# Side-chain substitutions in a minibinder against tellurite resistance protein TerB

The target is TerB, a bacterial protein associated with tellurite resistance; the sequence used may represent a single domain. Its binding site is a largely helical surface in the C-terminal half, where aromatic and aliphatic side chains lie among polar and basic ones.

Target sequence: MERLKRLAKGALSQSELEVIKRVFDLATTQSWFDDAEYSREGFAVALIDLFRCGIVNPTQLEKIALFWALSDFSQTMSSTQRAKLRSLYGGCEIEREVSC

Starting binder sequence: SITIFDIVVIEFDKLIDSVNKNMKGDSREKRVRWYKVALEIQKKHLEFEFKQGNLTKKGKKRLRRVLKSLRKVGDKDIDKLIDEMEKIIDAS

Here is the predicted structure of the unmutated complex.
């Protein structure tokens, strides 16, 4: 929460920050998420920016924020991280992604 | 085997479908803004994977299908983004 309050620079209410924190916590627990402090900082900024663009519904914000993170981190992922991500979709692909 | 490009396009497809289903009651202006944000993110990734030589036939086909559906919105800025993305797809 303190990171989000700092980066928002007083422009967001406590309830708005709580929505953003829920999405931040969900995204940062993904196995492919780059958990370096630098990457967490960059994601927090992006998440606040997305919210301030008018994407304020928690479910919608969650989906676009995860898409942003996936797209952004894939540009700097190591071979090991790329393999982890592919294995998640390889399993889903084997199961025919019907449940997706 | 599935590539990172394929994965990102799959998630883009799911994202657009979610907007179509979950934002029916929102104003056209809000939906257009949302589509533009998603398109900008996908376009940046497409440019990256194009430079890497990583565009697959399967991923390109799925992306074209999603882009075709977005042209139905009838927004100038969306169509411009789609035109730019299709140029990249066609050049690969």
């Amino acid at each position: 929460m303190e990171r989000l309050k700092r980066l928002a620079k007083g422009a967001l209410s406590q309830s708005e920050l709580e929505v953003i924190k829920r999405v931040f916590d969900l995204a940062t627990t993904q196995s492919w998420f780059d958990d370096a402090e630098y990457s967490r900082e960059g994601f927090a900024v992006a998440l606040i920016d997305l919210f301030r663009c008018g994407i304020v519904n928690p479910t919608q914000l969650e989906k676009i924020a995860l898409f942003w993170a996936l797209s952004d981190f894939s540009q700097t992922m190591s071979s090991t991280q790329r393999a982890k991500l592919r294995s998640l979709y390889g399993g889903c692909e084997i199961e025919r992604e019907v449940s997706c | 085997s599935i590539t990172i490009f394929d994965i990102v396009v799959i998630e883009f497809d799911k994202l657009i479908d979610s907007v179509n289903k979950n934002m029916k009651g929102d104003s056209r202006e809000k939906r257009v803004r949302w589509y533009k944000v998603a398109l900008e993110i996908q376009k940046k990734h497409l440019e990256f994977e194009f430079k890497q030589g990583n565009l697959t036939k399967k991923g390109k086909k799925r992306l074209r299908r999603v882009l075709k559906s977005l042209r139905k919105v009838g927004d100038k800025d969306i169509d411009k983004l789609i035109d730019e993305m299709e140029k990249i797809i066609d050049a690969s």

The binder is a helical protein of 92 residues. Its first helix runs from target L85 and Y89, across target F67 and L70, to target K63. Its second helix covers a neighbouring strip from target I55 to Q75. All structures and binding effects here are computed predictions, and experiments might show otherwise. Each trial mutates the binder and is compared with the running best, initially the starting design.

## 1. I4D and F12K

The I4D and F12K double mutant is classed as strongly reducing predicted affinity. In the starting design, I4 rests against target R82 and L85, and F12 against target F67. The variant cannot be placed reliably on the target, so its contacts are unknown. Charging two hydrophobic positions on helix 1 probably makes that face costly to bury, although the two effects cannot be separated. Both mutations are discarded.

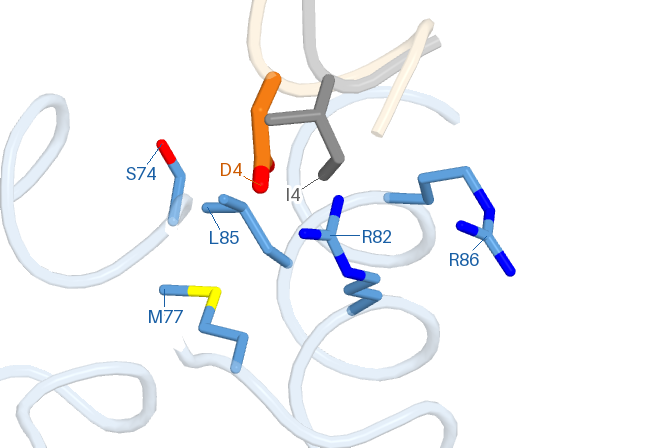
I4D, laid onto the earlier design's pose near target R82, L85 and R86, with the old side chain in gray, the new one in orange and target residues in blue. In every panel, a dashed line is a polar contact in that particular model; the text counts only contacts that most of the models share.

## 2. I7V

In this binder, I7V leaves predicted binding about the same. I7, on helix 1, contacts target L85, R86 and Y89, whereas the shorter valine reaches only Y89. Binder I4 gains a contact with target R86, which may compensate. The running best keeps isoleucine.

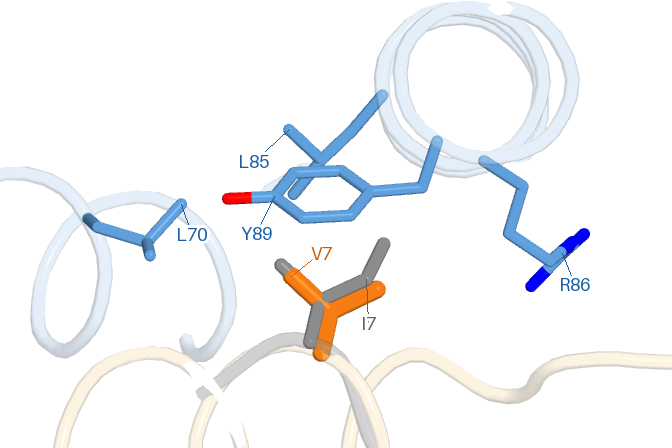
I7V beside target L70, L85, R86 and Y89.

## 3. K14R and V37T

For K14R with V37T, the prediction is that binding improves. K14, on helix 1, has no stable target partner, while arginine reaches the target's terminal C100. On helix 2, threonine keeps valine's contact with target I64 and adds a hydroxyl to a similar shape. Either change could account for the gain, and both enter the running best.

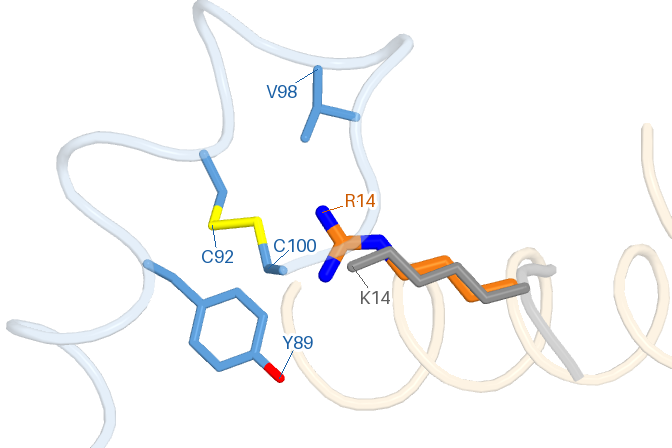
K14R with target Y89, C92, V98 and C100.

## 4. E11R and I41F

E11R with I41F appears to impair modelled binding severely. E11, on helix 1, lies against target F67, L70 and Y89 and hydrogen bonds to Y89. I41, on helix 2, fits against target I64, F67 and W68. No dependable binding arrangement emerges for the variant. The charge reversal may disrupt the hydrogen bond, the larger ring may crowd the target's aromatic residues, or both. Neither mutation is kept.

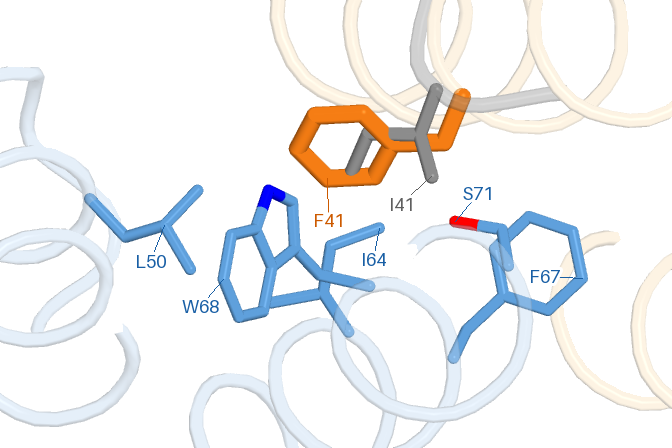
I41F among target L50, I64, F67, W68 and S71.

## 5. F5Y

The F5Y mutant is predicted to be affinity-enhancing. Neither ring at this helix 1 position makes a persistent target contact. Elsewhere, binder H45 gains a contact with target S71, so the effect may be indirect, but the contacts do not show how the added hydroxyl helps. F5Y is carried forward.

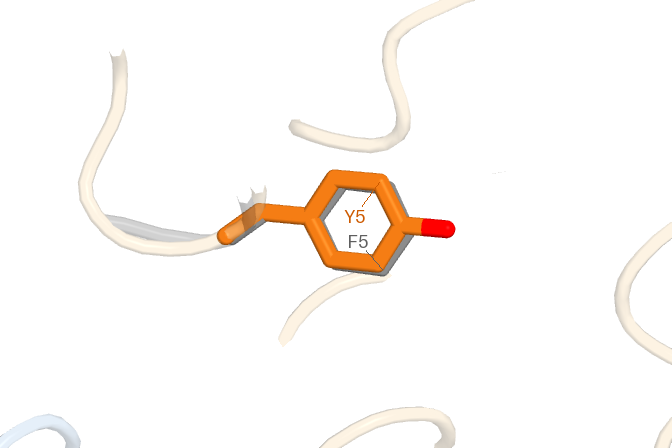
F5Y, with no target residue close enough to be drawn.

## 6. E11Y

In this binder, E11Y greatly reduces computed binding. Tyrosine still touches target F67, L70 and Y89, but the hydrogen bond to Y89 disappears. Binder I2 also loses contact with target Y89, and binder D26 loses its hydrogen bond to target Q60. Packing alone thus seems insufficient at position 11, where a carboxylate is well suited to accept a bond from the target's tyrosine hydroxyl. Trial 4 is consistent with this reading, and E11 stays.

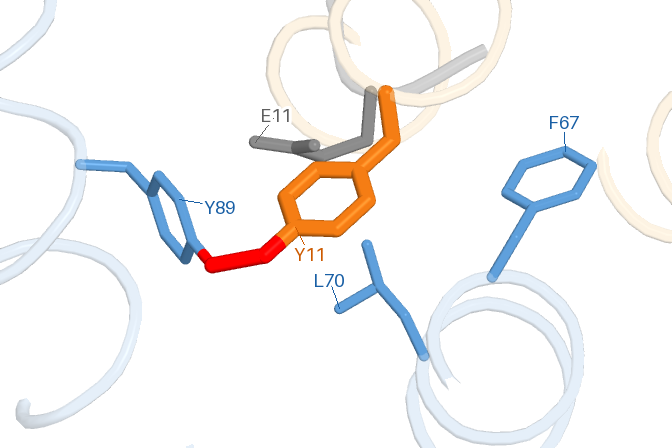
E11Y next to target F67, L70 and Y89.

## 7. S1Y

With S1Y, predicted binding worsens. The N-terminal serine has no lasting target contact, whereas tyrosine lies against target R86 and hydrogen bonds to it. These added interactions do not explain the decline, and show that a new contact need not be a net benefit. Serine is retained.

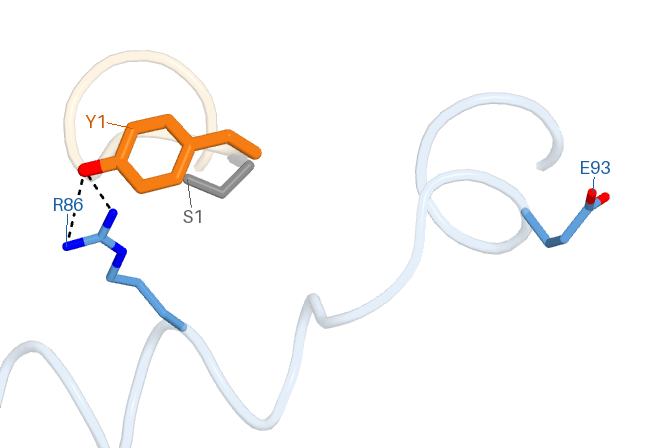
S1Y near target R86 and E93.

## 8. R14K and T37Q

R14K with T37Q appears to weaken binding in the model. R14 only grazes target Y89 and V98 in the running best, and lysine makes no stable contact. T37 sits against target I55 and I64, while the longer glutamine leaves I64 and meets target L50, C53 and I55. A compact, branched residue may fit position 37 better, but the return to lysine could also be responsible. R14 and T37 remain.

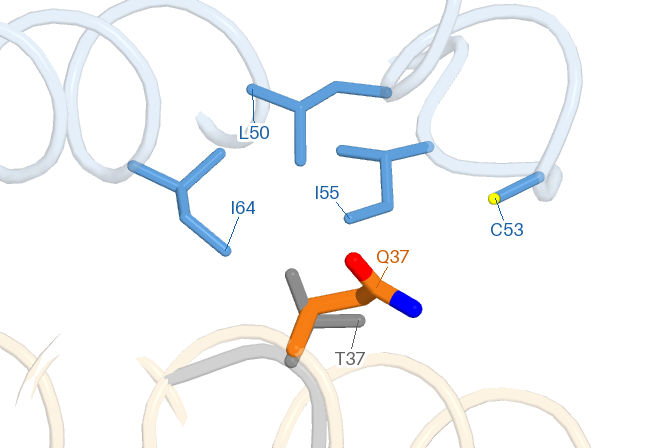
T37Q with target L50, C53, I55 and I64.

## 9. D6E

The computed classification of D6E is affinity-enhancing. Neither residue engages the target consistently, so the contacts offer no explanation. Glutamate has the same charge as aspartate but generally favors helices more, and may stabilize the beginning of helix 1. D6E joins the running best.

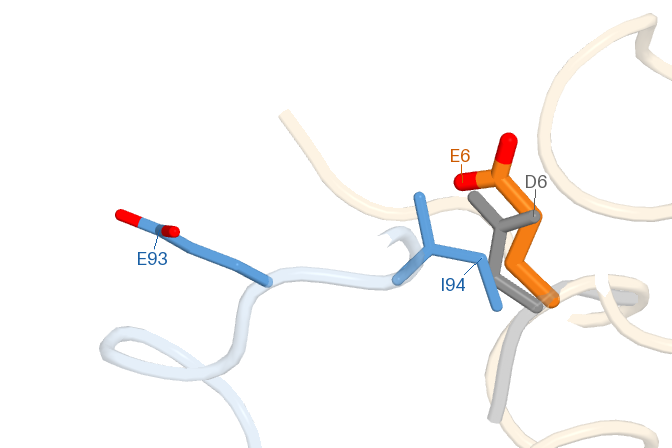
D6E in the vicinity of target E93 and I94.

## 10. L15E

In this binder, L15E reduces predicted binding. L15, on helix 1, nestles among target K63, I64 and F67; glutamate keeps I64 and F67 but loses K63 despite their opposite charges. Binder V8 shifts from target F67 to S71, binder N22 separates from target K63, and the bond from binder D26 to target Q60 is lost. A carboxylate is probably unfavorable on this nonpolar patch, and the mutation is dropped.

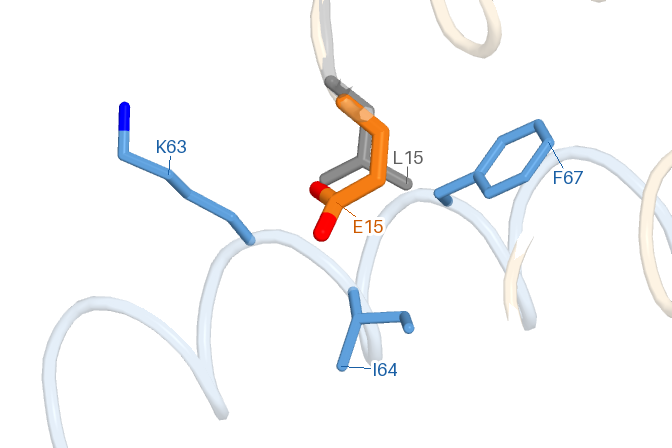
L15E against target K63, I64 and F67.

## 11. E6D and M23G

When E6D is combined with M23G, modelled binding worsens. Position 6 still has no steady partner. Glycine removes the loop side chain that touches target Q60, and binder N22 loses contact with target K63. Glycine may also loosen the loop, but E6D undoes the gain of trial 9, so any separate cost of M23G is uncertain. The running best is unchanged.

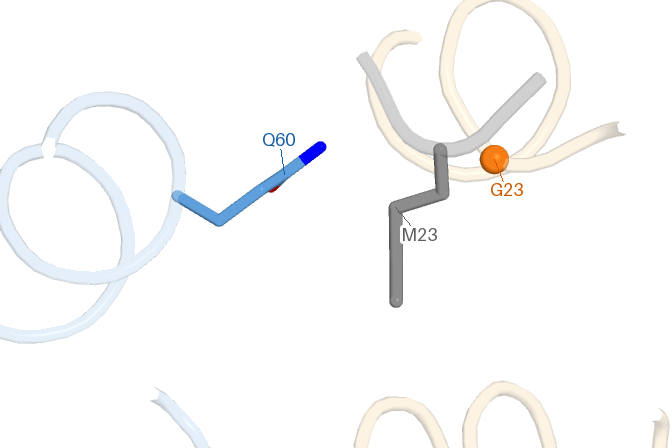
M23G beside target Q60.

## 12. I7E

I7E appears to impair predicted binding sharply. Glutamate keeps none of isoleucine's contacts with target L85, R86 and Y89, and the binder shifts on the target. Binder I2 and E11 both lose target Y89, including the E11 hydrogen bond. Since valine is tolerated here, nonpolar character probably matters more than exact size in seating this end of helix 1. I7 is retained.

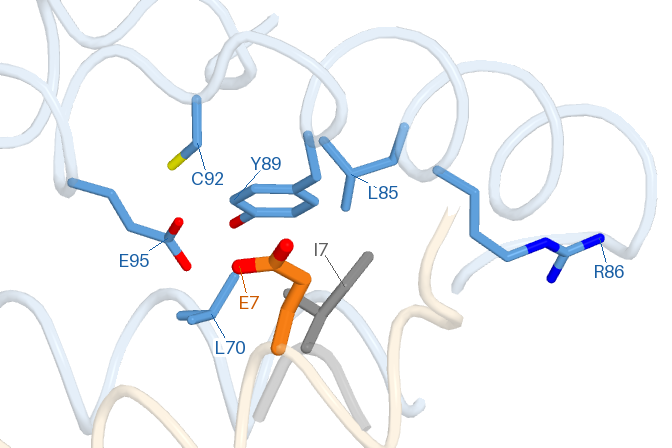
I7E with target residues including L70, L85, R86 and Y89.

## 13. W34F and I78V

The W34F and I78V double mutant is predicted to be roughly affinity-neutral. On helix 2, phenylalanine preserves tryptophan's contacts with target I55, Q60 and I64, giving up K63. Position 78, on helix 4, has no stable target contact in either form. A smaller aromatic ring seems adequate at position 34, at least in this pairing. Neither mutation is adopted.

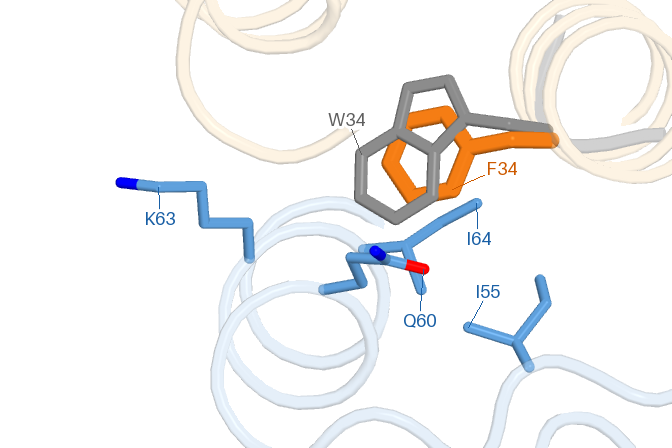
W34F among target I55, Q60, K63 and I64.

## 14. I10L

In this binder, I10L does not appreciably alter computed binding. I10, on helix 1, only brushes target Y89, C92 and S99, while leucine settles against Y89. The firmer contact brings no evident benefit, suggesting a peripheral position that accepts either isomer. The running best keeps I10.

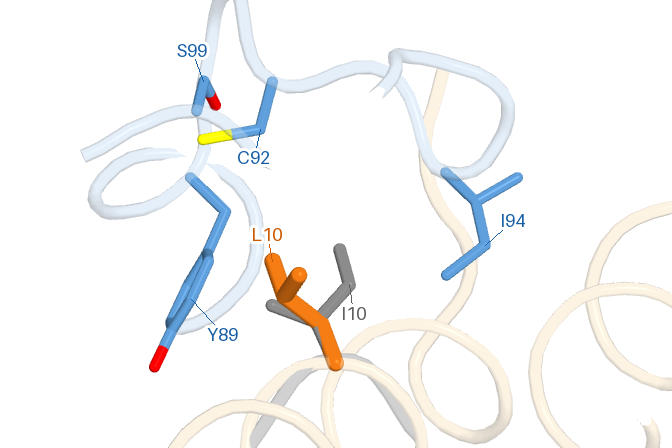
I10L near target Y89, C92, I94 and S99.

## 15. I10L and M23F

For I10L together with M23F, predicted binding holds. Leucine again meets target Y89, and phenylalanine takes over methionine's contact with target Q60. Because I10L alone is about neutral, M23F probably has little effect either, with one large nonpolar side chain standing in for another. The pair is not carried forward.

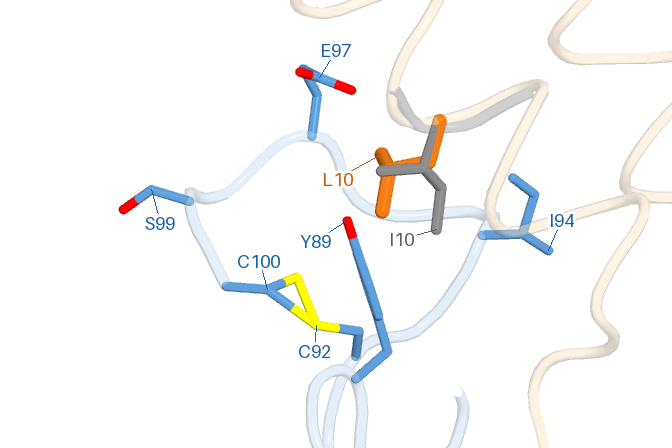
I10L with target Y89, C92, I94, E97, S99 and C100.

## 16. V8K and N22L

V8K with N22L, both on helix 1, appears to impair modelled binding. V8 contacts target F67 and L70, whereas lysine contacts L70 and S71. Leucine at position 22 preserves both the backbone hydrogen bond to target Q60 and the contact with target K63. Binder V9 gains a contact with target I94. Placing a charge beside the hydrophobic patch is a plausible cause, though V8K is not tested alone. Both mutations are discarded.

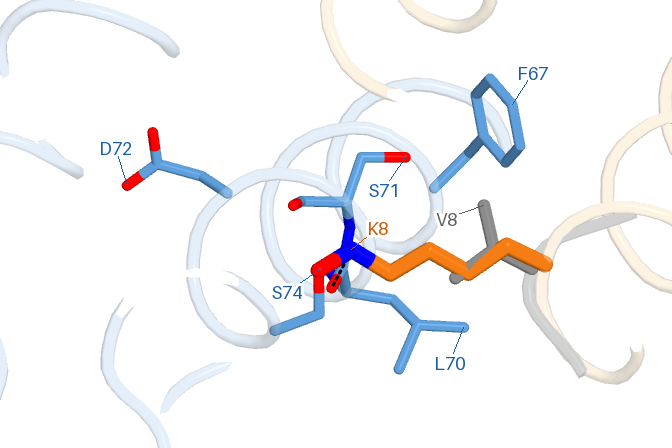
V8K beside target F67, L70, S71, D72 and S74.

## 17. L15V

The L15V mutant is classed as greatly reducing predicted affinity. Valine touches the same target residues as leucine: K63, I64 and F67. Elsewhere, however, binder E11 loses target F67, binder N22 loses target K63, and binder D26 no longer bonds to target Q60. The shorter, beta-branched side chain may change how helix 1 sits. Glutamate, which is closer to leucine in length, costs less in trial 10, suggesting that reach and shape matter alongside hydrophobicity. L15 stays.

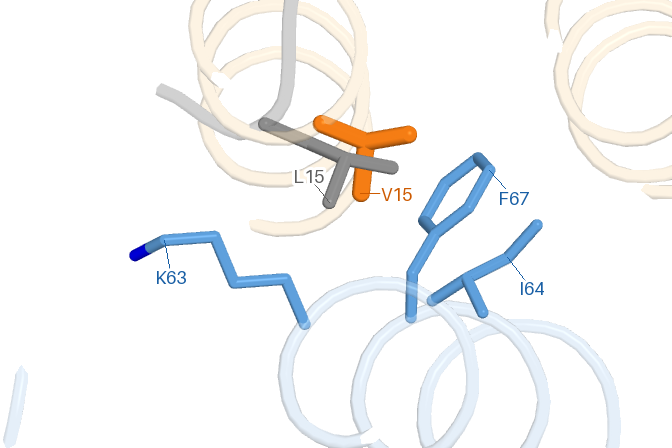
L15V against target K63, I64 and F67.

## 18. R33F

In the case of R33F, computed binding worsens. R33, on helix 2, hydrogen bonds to the backbone of target C53. Phenylalanine lies against target C53 and I55 but has no side-chain donor, and binder N22 loses both its backbone bond to target Q60 and its contact with target K63. The new nonpolar contacts apparently do not make up for these losses, and R33 is kept.

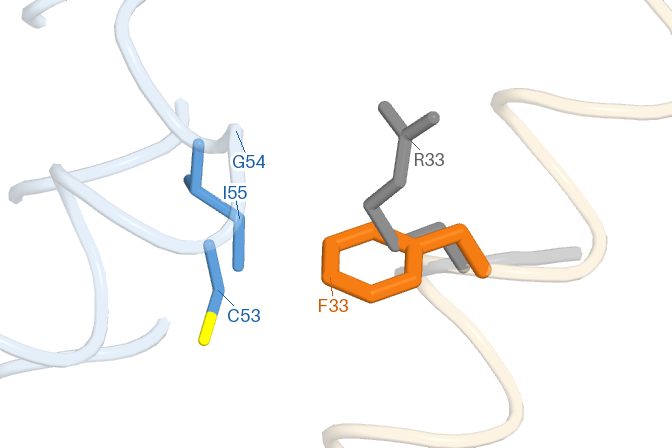
R33F near target C53, G54 and I55.

## 19. Q42I

Q42I appears to have little effect on predicted binding. Both residues contact target F67 from helix 2. Binder N22 loses contact with target K63, and binder H45 loses its hydrogen bond to target S74. Either these interactions contribute little, or the more hydrophobic residue beside F67 offsets their loss. The running best keeps Q42.

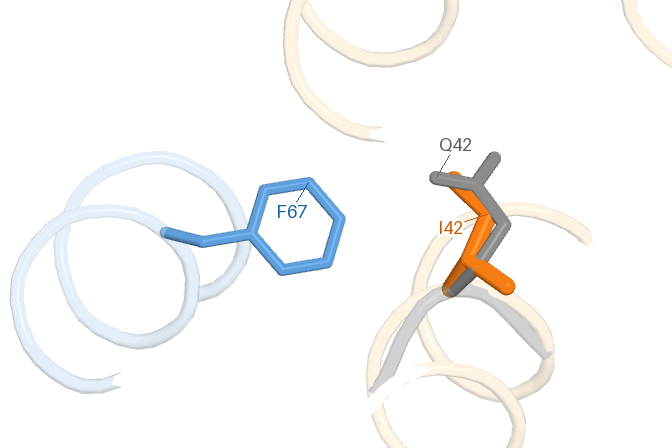
Q42I beside target F67.

## The best design

The best design overall is the one from trial 9, which carries F5Y, D6E, K14R and V37T. Its predicted binding is far better than that of the start. Of the changed residues, only T37 makes steady target contacts in the final complex, so part of the gain may be indirect.

Final binder sequence: SITIYEIVVIEFDRLIDSVNKNMKGDSREKRVRWYKTALEIQKKHLEFEFKQGNLTKKGKKRLRRVLKSLRKVGDKDIDKLIDEMEKIIDAS

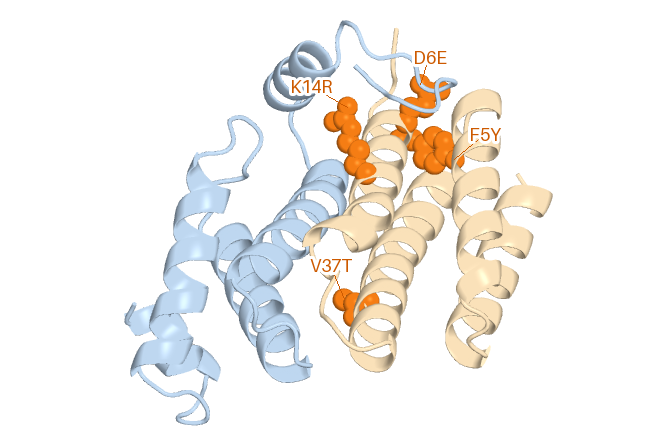
The whole final complex, with the target in pale blue, the binder in pale orange and side chains that differ from the start as orange spheres.

## What TerB wants from a binder

The predictions favor a mostly hydrophobic two-helix face over target I64, F67, L70, L85 and Y89. Single mutations identify three key binder positions. Position 7 needs a nonpolar side chain, either isoleucine or valine. Position 11 favors glutamate, which combines packing with a hydrogen bond to target Y89. Position 15 favors leucine, and valine is a poor substitute. Binder I4, V8, F12 and I41 complete this face, although the evidence for keeping them comes only from paired mutations.

Around this core, the predictions favor arginine at position 33, bonded to the backbone of target C53, and the combination of R14 with a compact T37. Y5 and E6 help without steady target contacts. Binder positions 10, 23, 34 and 42 are more permissive, accepting leucine, phenylalanine, phenylalanine and isoleucine, respectively.

The predictions argue against adding charges to the hydrophobic face, shortening L15, trading the hydrogen bonds of E11 or R33 for aromatic packing, and placing tyrosine at the binder's N terminus.